Biochemist: The target is a DUF3617 domain-containing protein from Pseudoalteromonas: MRNSVLALLFMGVPGLAMSSTNYIVTVSVKDAVSDRQFPSFVLQSLDQVNTVRSGDCKYTGLLSRQSEQVLVLHGKMSCIYEQGSSHMDMPEFSISDEGGSGSIEMGEEGTDMWKYSVDVKVQDL

The starting nanobody, numbered sequentially along its chain, is: DVQLVESGGGLVQAGGSLRLSCAASGFTFSDSAMYWGRQAPGKGREWVSGISDDSRMLAYASSVKGRFTISRDNAKNTLYLQMNNLKPEDTALYYCVKSDSDDKVGLFYDDDDDYWGQGTQVTVSS

Co-folded model of the target and the binder:
């Protein structure tokens, strides 16, 4: 009886208002012939699939929480060309929940090199 | 001159653990991304794990994810690799690598543009 009333005075307690956090994710994929800069996508919640496009390619991303202070970005890129298609699962990044940036260079010996770059910004509203 | 000195390798039974260290000098350690590479006998060099200059971005090769943990101590100019649940397939010479940038944490091919140490041998017996 006495415990519930004190715990539920949230109408008069500013600390019970929930803060919003936006995650702003920007990715690019550069190779010898193209520099695909995808539009940033803004997440108001984690664990939602998001898709952005650059030319003939789409990037599908999922930002999830791995631990209290660590996020994980899962990404896929697919491209549809006149003469074929490509699909790629991107390397995973573990990212501080304060945001961060990083890149991985990929390729095969004696073939085209490409670079996957990720930036995650955290914006409190 | 850039110097990278790896230590902590050795012979260990499968399922065991090792912790590698890399003492870095000759550059501003806190401004560089760092990574671990390895080379098994008769194979090319392979990226293992990388970490950004501020430790806010980490990445792991799929073959080691969940078993290896990269970390750094910028006050001590030291890079670490904690290796758990070691397998015979992890047998290799392990290299500490200075990236040429603050955010390039991974590389899936041989690259002579980065600085590589001399390596520390890890041998995992079955």
């Amino acid at each position: 009886m006495r415990n519930s009333v004190l715990a539920l005075l949230f109408m008069g307690v500013p600390g019970l208002a929930m803060s919003s956090t936006n995650y702003i994710v920007t990715v690019s994929v550069k190779d010898a012939v193209s520099d695909r800069q995808f539009p940033s996508f803004v997440l108001q919640s984690l664990d939602q699939v998001n898709t952005v496009r650059s030319g003939d390619c789409k990037y599908t991303g999922l930002l999830s929480r791995q631990s209290e202070q660590v996020l994980v970005l899962h990404g896929k890129m697919s491209c549809i060309y006149e003469q074929g298609s490509s699909h790629m699962d991107m390397p995973e990044f573990s990212i501080s929940d304060e945001g961060g940036s990083g890149s991985i260079e990929m390729g095969e010996e004696g073939t085209d090199m490409w670079k996957y770059s990720v930036d995650v910004k955290v914006q409190d509203l | 001159d850039v110097q990278l000195v790896e230590s902590g390798g050795g012979l260990v039974q499968a399922g065991g653990s090792l912790r590698l260290s890399c003492a870095a000098s000759g550059f501003t350690f806190s401004d560089s991304a760092m990574y671990w590479g390895r080379q098994a006998p008769g194979k090319g060099r392979e990226w293992v794990s990388g970490i950004s200059d501020d430790s806010r971005m980490l990445a792991y090769a799929s073959s080691v994810k969940g078993r290896f943990t990269i970390s750094r101590d910028n006050a001590k100019n030291t890079l670490y690799l904690q290796m758990n649940n070691l397998k015979p397939e992890d047998t290799a010479l392990y290299y500490c690598v200075k990236s040429d940038s603050d955010d390039k944490v991974g590389l899936f091919y041989d690259d002579d543009d980065d600085y590589w140490g001399q390596g520390t041998q890890v041998t995992v017996s079955s």

Structural biologist: None of these binders has been made or assayed; structures and binding effects alike are predictions.

Biochemist: With G106V, L107R and D110N in CDR3, how does the binder compare with the starting design?

Structural biologist: It is predicted to bind far worse, with no reliable placement on the target. Binder G106 originally makes a backbone hydrogen bond with target E105, L107 rests against that glutamate, and D110 lies near the like-charged target E109. Valine may crowd the backbone pairing, but the swaps cannot be separated.

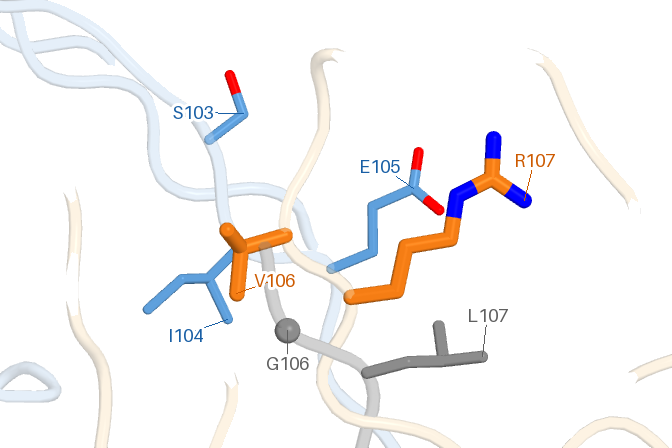
G106V and L107R beside target S103, I104 and E105, with old side chains gray, new ones orange and target residues blue. The close-ups each come from a single predicted structure, whose polar contacts are dashed; a bond that most other predictions lack is treated as absent in the text.

Biochemist: Do L58R in CDR2, D103E and Y109H weaken or strengthen the grip?

Structural biologist: Neither; the predicted grip is essentially unchanged. Binder positions 58 and 103 keep their backbone bonds to target S94 and S103, which need no particular side chain. Histidine preserves the tyrosine's hydrogen bond to target E105, though it loses target M106. The starting design remains the current lead.

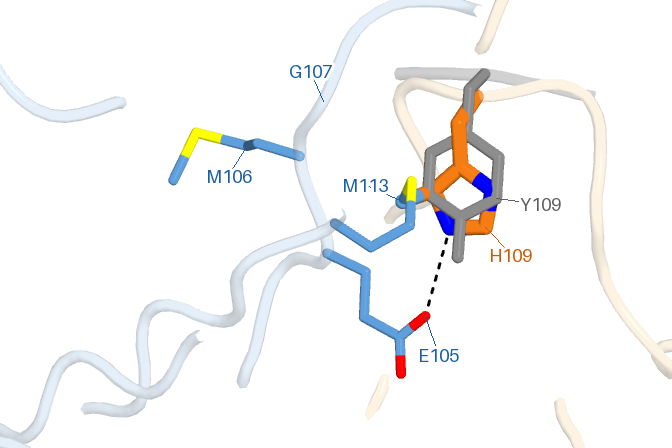
Y109H with target E105, M106, G107 and M113.

Biochemist: Where does the L107N mutant stand?

Structural biologist: Ahead in predicted binding, so it becomes the current lead. Leucine lay against target E105, whereas asparagine only grazes it, and binder K104 now forms a salt bridge there. Binder R56 also settles against target E98. Removing a greasy neighbor plausibly lets E105 pair with the lysine.

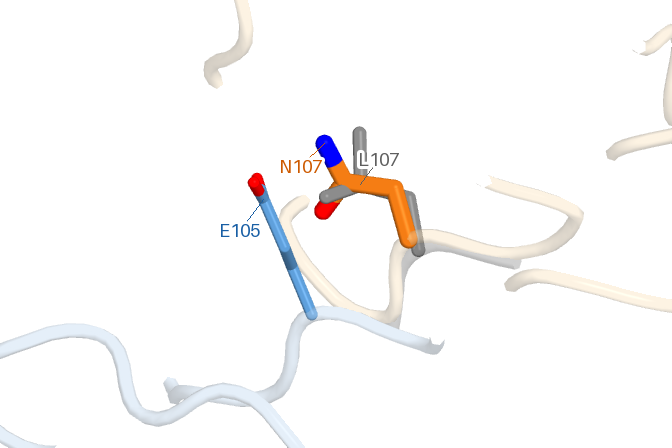
L107N beside target E105.

Biochemist: Would you expect K104F, F108K and D110L to help it engage?

Structural biologist: No, they should hinder it severely, and no dependable complex emerges. The swaps remove the lysine that pairs with target E105 and put a charge where binder F108 covered the hydrophobic target I104 and M106. Either could outweigh removing the acid near target E109.

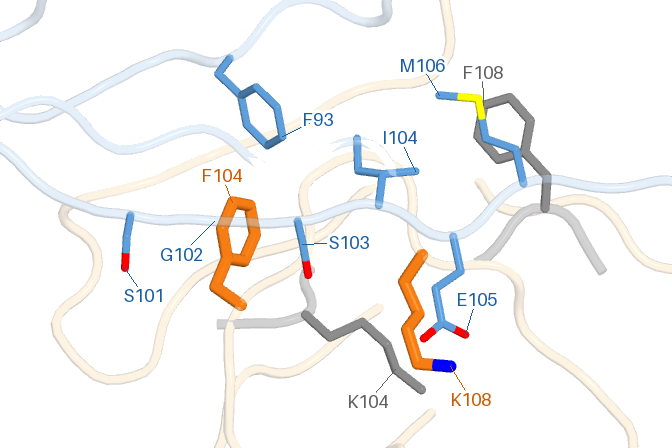
F108K and K104F laid onto the earlier pose, near target I104, E105 and M106.

Biochemist: After L58I, A59K and Y109E, how does binding compare with the current lead?

Structural biologist: It is predicted to be much worse, and the binder's position is uncertain. In the lead, L58 pairs with the backbone of target S94, A59 touches target F93, and Y109 lies against target M106, G107 and M113. Charged side chains may suit those largely nonpolar surroundings poorly.

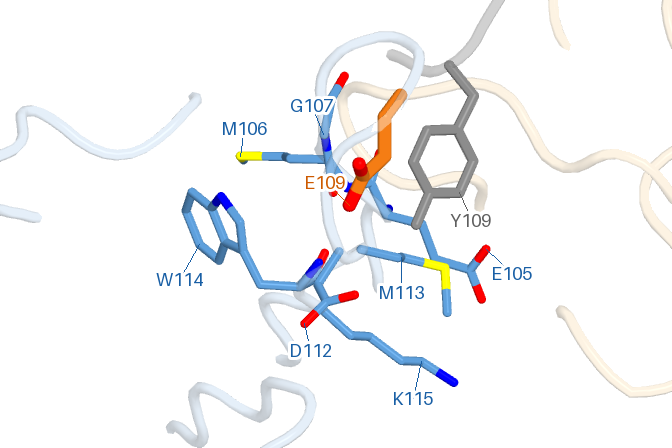
Y109E laid onto the earlier pose, near target E105, M106, G107 and M113.

Biochemist: Do V105I, N107S and Y109W loosen or tighten the hold?

Structural biologist: They tighten it in the model, and this mutant becomes the current lead. Isoleucine keeps valine's contact with target F93 and its backbone bond to target S103. Serine hydrogen-bonds to target E105, which asparagine hardly reached. Tryptophan gives up a bond to the target M113 backbone but spreads across target E105, M106, E109 and M113. The credit cannot be divided.

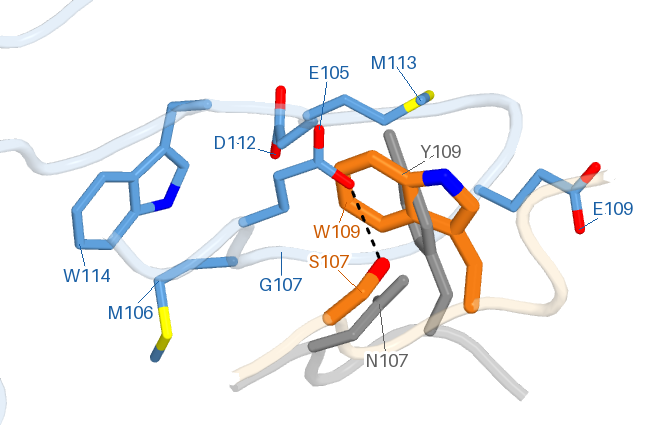
Y109W and N107S with target E105, M106, E109 and M113.

Biochemist: Where do D103T, F108Y and W109P leave the binder?

Structural biologist: Level with the current lead in predicted binding, and they are not kept. Threonine retains the backbone bond to target S103, but proline loses the tryptophan's contacts, and binder K104 loses its salt bridge. Y108 gives up its backbone bond and lies against target E105 and M113, perhaps partly replacing the tryptophan.

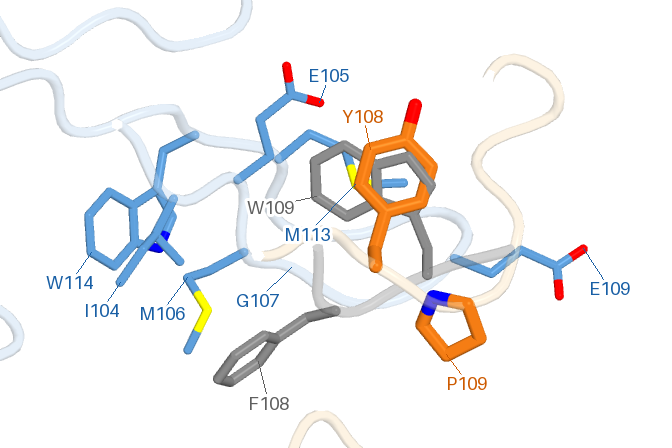
F108Y and W109P with target E105, M106, E109 and M113.

Biochemist: Should D53S, L58W and F108Y help engagement?

Structural biologist: Yes, they should, and this is now the current lead. Tryptophan keeps leucine's backbone bond to target S94 and adds a broad surface against target V70, S94 and I95. Y108 reaches target I104 as well as M106, while binder position 53 has no lasting contact before or after. The tryptophan's extra coverage is a plausible cause, though it is not isolated.

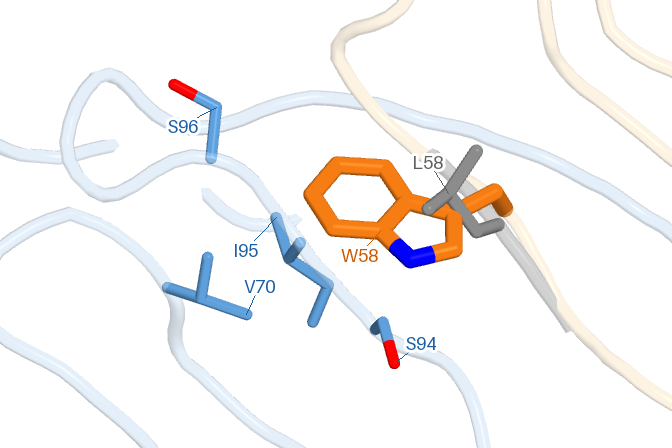
L58W with target V70, S94, I95 and S96.

Biochemist: How does a mutant with S52G, S107T and D110T compare?

Structural biologist: It is predicted to bind comparably, so the lead stays. Binder S52 only brushed target S101, position 107 skims target E105 with either side chain, and position 110 makes no steady contact. There seems little to gain or lose.

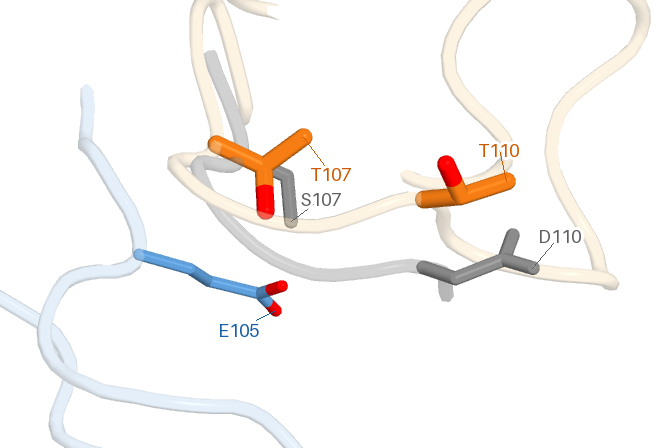
S107T and D110T near target E105.

Biochemist: Do R56I, S107K and Y108K weaken or strengthen the grip?

Structural biologist: They weaken the predicted grip greatly. Isoleucine keeps the backbone bond to target S96 but loses arginine's salt bridge to target E98. K107 rests against target E105, while binder K104 loses its bridge there. K108 leaves target I104 and M106, so several losses could contribute.

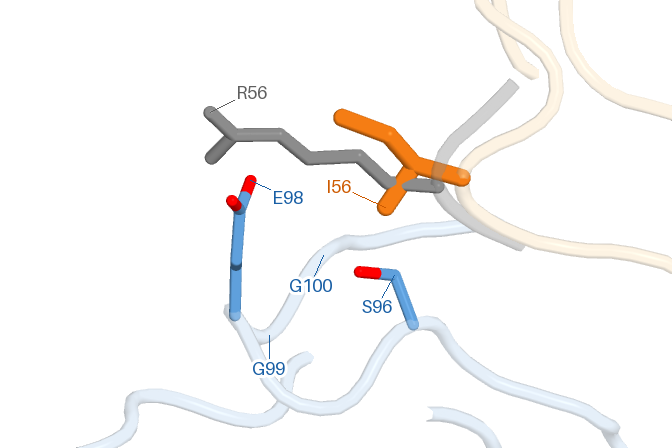
R56I with target S96, E98, G99 and G100.

Biochemist: Where does the S52L, R56W and I105L mutant stand?

Structural biologist: Far behind the current lead, by prediction. Tryptophan trades the bridge to target E98 for contact with target I95 and G99 through S101, and binder W58 loses I95. L52 scarcely touches the target, and L105 keeps isoleucine's partners. These contacts don't clearly explain so large a drop.

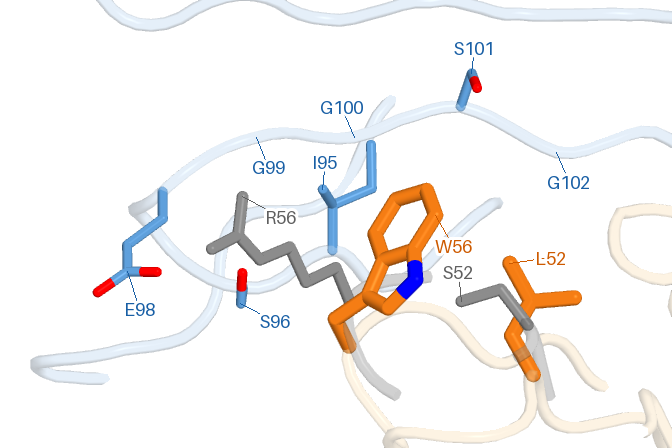
R56W and S52L with target I95, E98, G99, S101 and G102.

Biochemist: Would you expect R56A, G106P and D110S to help?

Structural biologist: No, they should hinder binding badly. Alanine keeps only the backbone bond to target S96, and position 110 stays out of contact. Proline has no amide hydrogen to donate, and glycine's backbone bond to target E105 disappears, along with those from binder D103 and Y108. That suggests CDR3 is coming unzipped from the target strand.

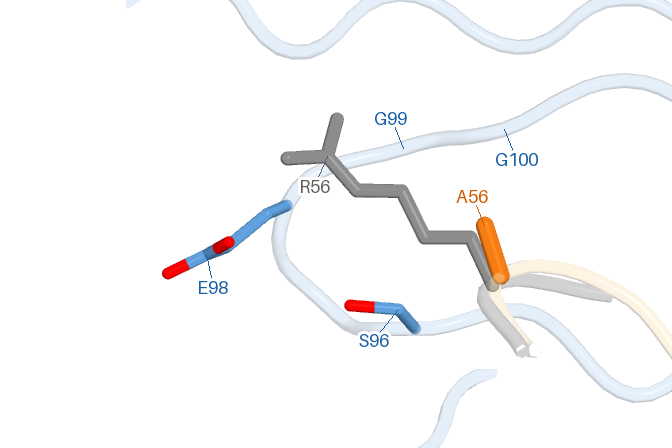
R56A with target S96, E98, G99 and G100.

Biochemist: Following R56D, W58V and K104Y, how does binding compare?

Structural biologist: It is computed to be far worse. Aspartate replaces the partner of target E98 with a like charge, and valine loses tryptophan's reach to target V70 and I95. Tyrosine hydrogen-bonds to target E105 in place of the salt bridge, apparently without making up for the losses.

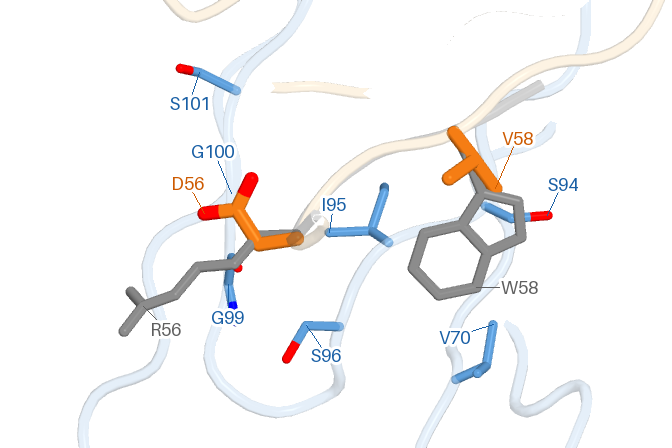
R56D and W58V with target V70, S94, I95 and S96.

Biochemist: Do K104T, G106R and D110N loosen or tighten the hold?

Structural biologist: They loosen it in the model. R106 takes over the salt bridge to target E105, T104 hydrogen-bonds to target K115, and N110 stays clear. But the backbone pairing with E105 shifts from binder position 106 to 105 and 107, and binder I105 loses target F93. The loop seems to fit less well without its glycine.

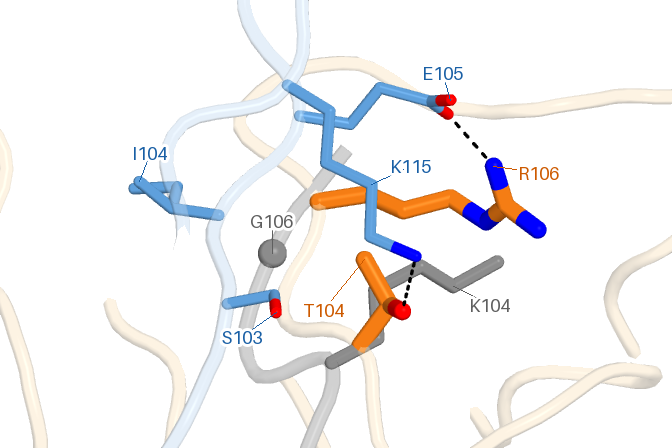
K104T and G106R with target S103, I104, E105 and K115.

Biochemist: Where do K104M, Y108D and D110N put the binder?

Structural biologist: Level with the current lead in the predictions, so they are set aside. Methionine touches target E105 without a salt bridge, and N110 makes no contact. D108 keeps target M106 but loses target I104 and the backbone bond to E105. The contacts don't explain this tolerance, but neither the lysine nor the ring appears indispensable.

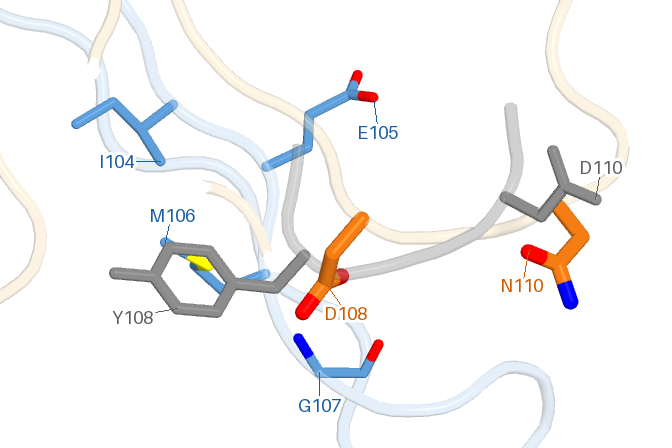
Y108D and D110N near target I104, E105, M106 and G107.

Biochemist: Should R56S, D103S and Y108F help engagement?

Structural biologist: No, predicted engagement seems unaffected, and the lead stays. Phenylalanine keeps tyrosine's contacts, and binder positions 56 and 103 remain paired with the target backbone. Serine gives up the bridge to target E98, so losing that bridge alone is unlikely to explain the earlier drops involving binder R56.

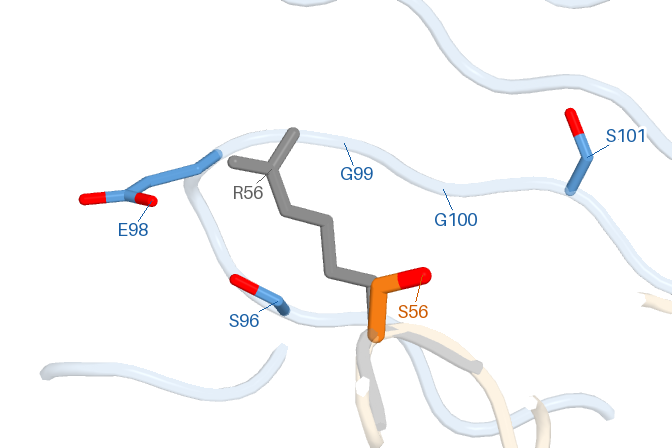
R56S with target S96, E98, G99 and S101.

Biochemist: With S52G, R56K and M57V, how does the binder compare?

Structural biologist: It is predicted to bind far worse, with no trustworthy docking. In the lead, M57 nestles among target F93, I95, S101, G102 and V118, and valine may be too short to fill that space. S52G was tolerated before and lysine keeps arginine's charge, which points toward M57V without isolating it.

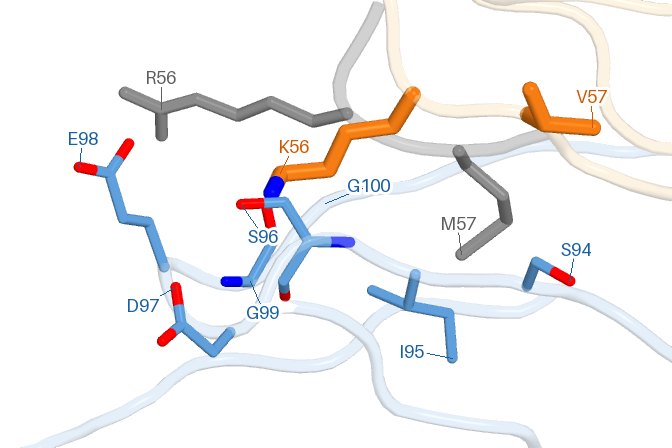
M57V and R56K laid onto the earlier pose, near target I95, S96, E98 and G99.

Biochemist: Which design comes out best overall?

Structural biologist: The one carrying D53S, L58W, V105I, L107S, F108Y and Y109W, which is predicted to bind far better than the start, with a confidently modelled interface: DVQLVESGGGLVQAGGSLRLSCAASGFTFSDSAMYWGRQAPGKGREWVSGISSDSRMWAYASSVKGRFTISRDNAKNTLYLQMNNLKPEDTALYYCVKSDSDDKIGSYWDDDDDYWGQGTQVTVSS

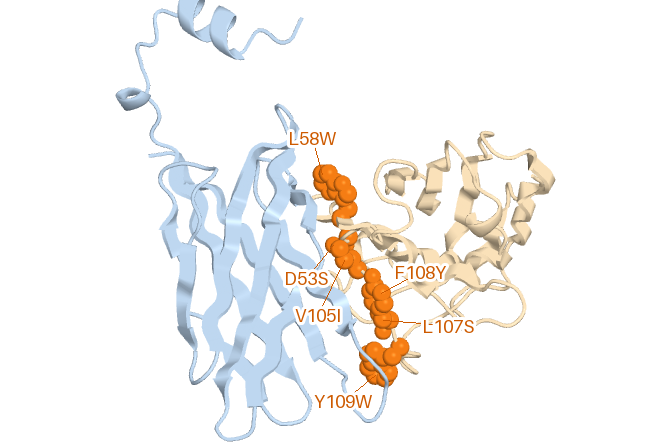
The final complex, with the target pale blue, the binder pale orange and side chains that differ from the start as orange spheres.

Biochemist: What does this target want from a binder?

Structural biologist: The predictions favor backbone pairing along two target strands: binder positions 56 and 58 with target S96 and S94, and CDR3 with target S103 and E105, best with glycine at binder position 106. Hydrophobic side chains cover the surface around them: binder M57 and I105 at target F93, W58 at target V70 and I95, and an aromatic at binder position 108 over target I104 and M106, helped by framework W47 at I104.

Near target E105, they favor a small polar residue at binder position 107. Binder R56, K65 and K104 pair with target E98, E92 and E105, though R56, K104, the ring at 108 and W109 can each be replaced in some combinations. Binder positions 103 and 110 appear permissive.

The swaps to avoid, with the caution that each came alongside others, are proline or bulk at binder position 106, valine at 57, beta-branched residues at 58, and positive charges at 59, 107 or 108.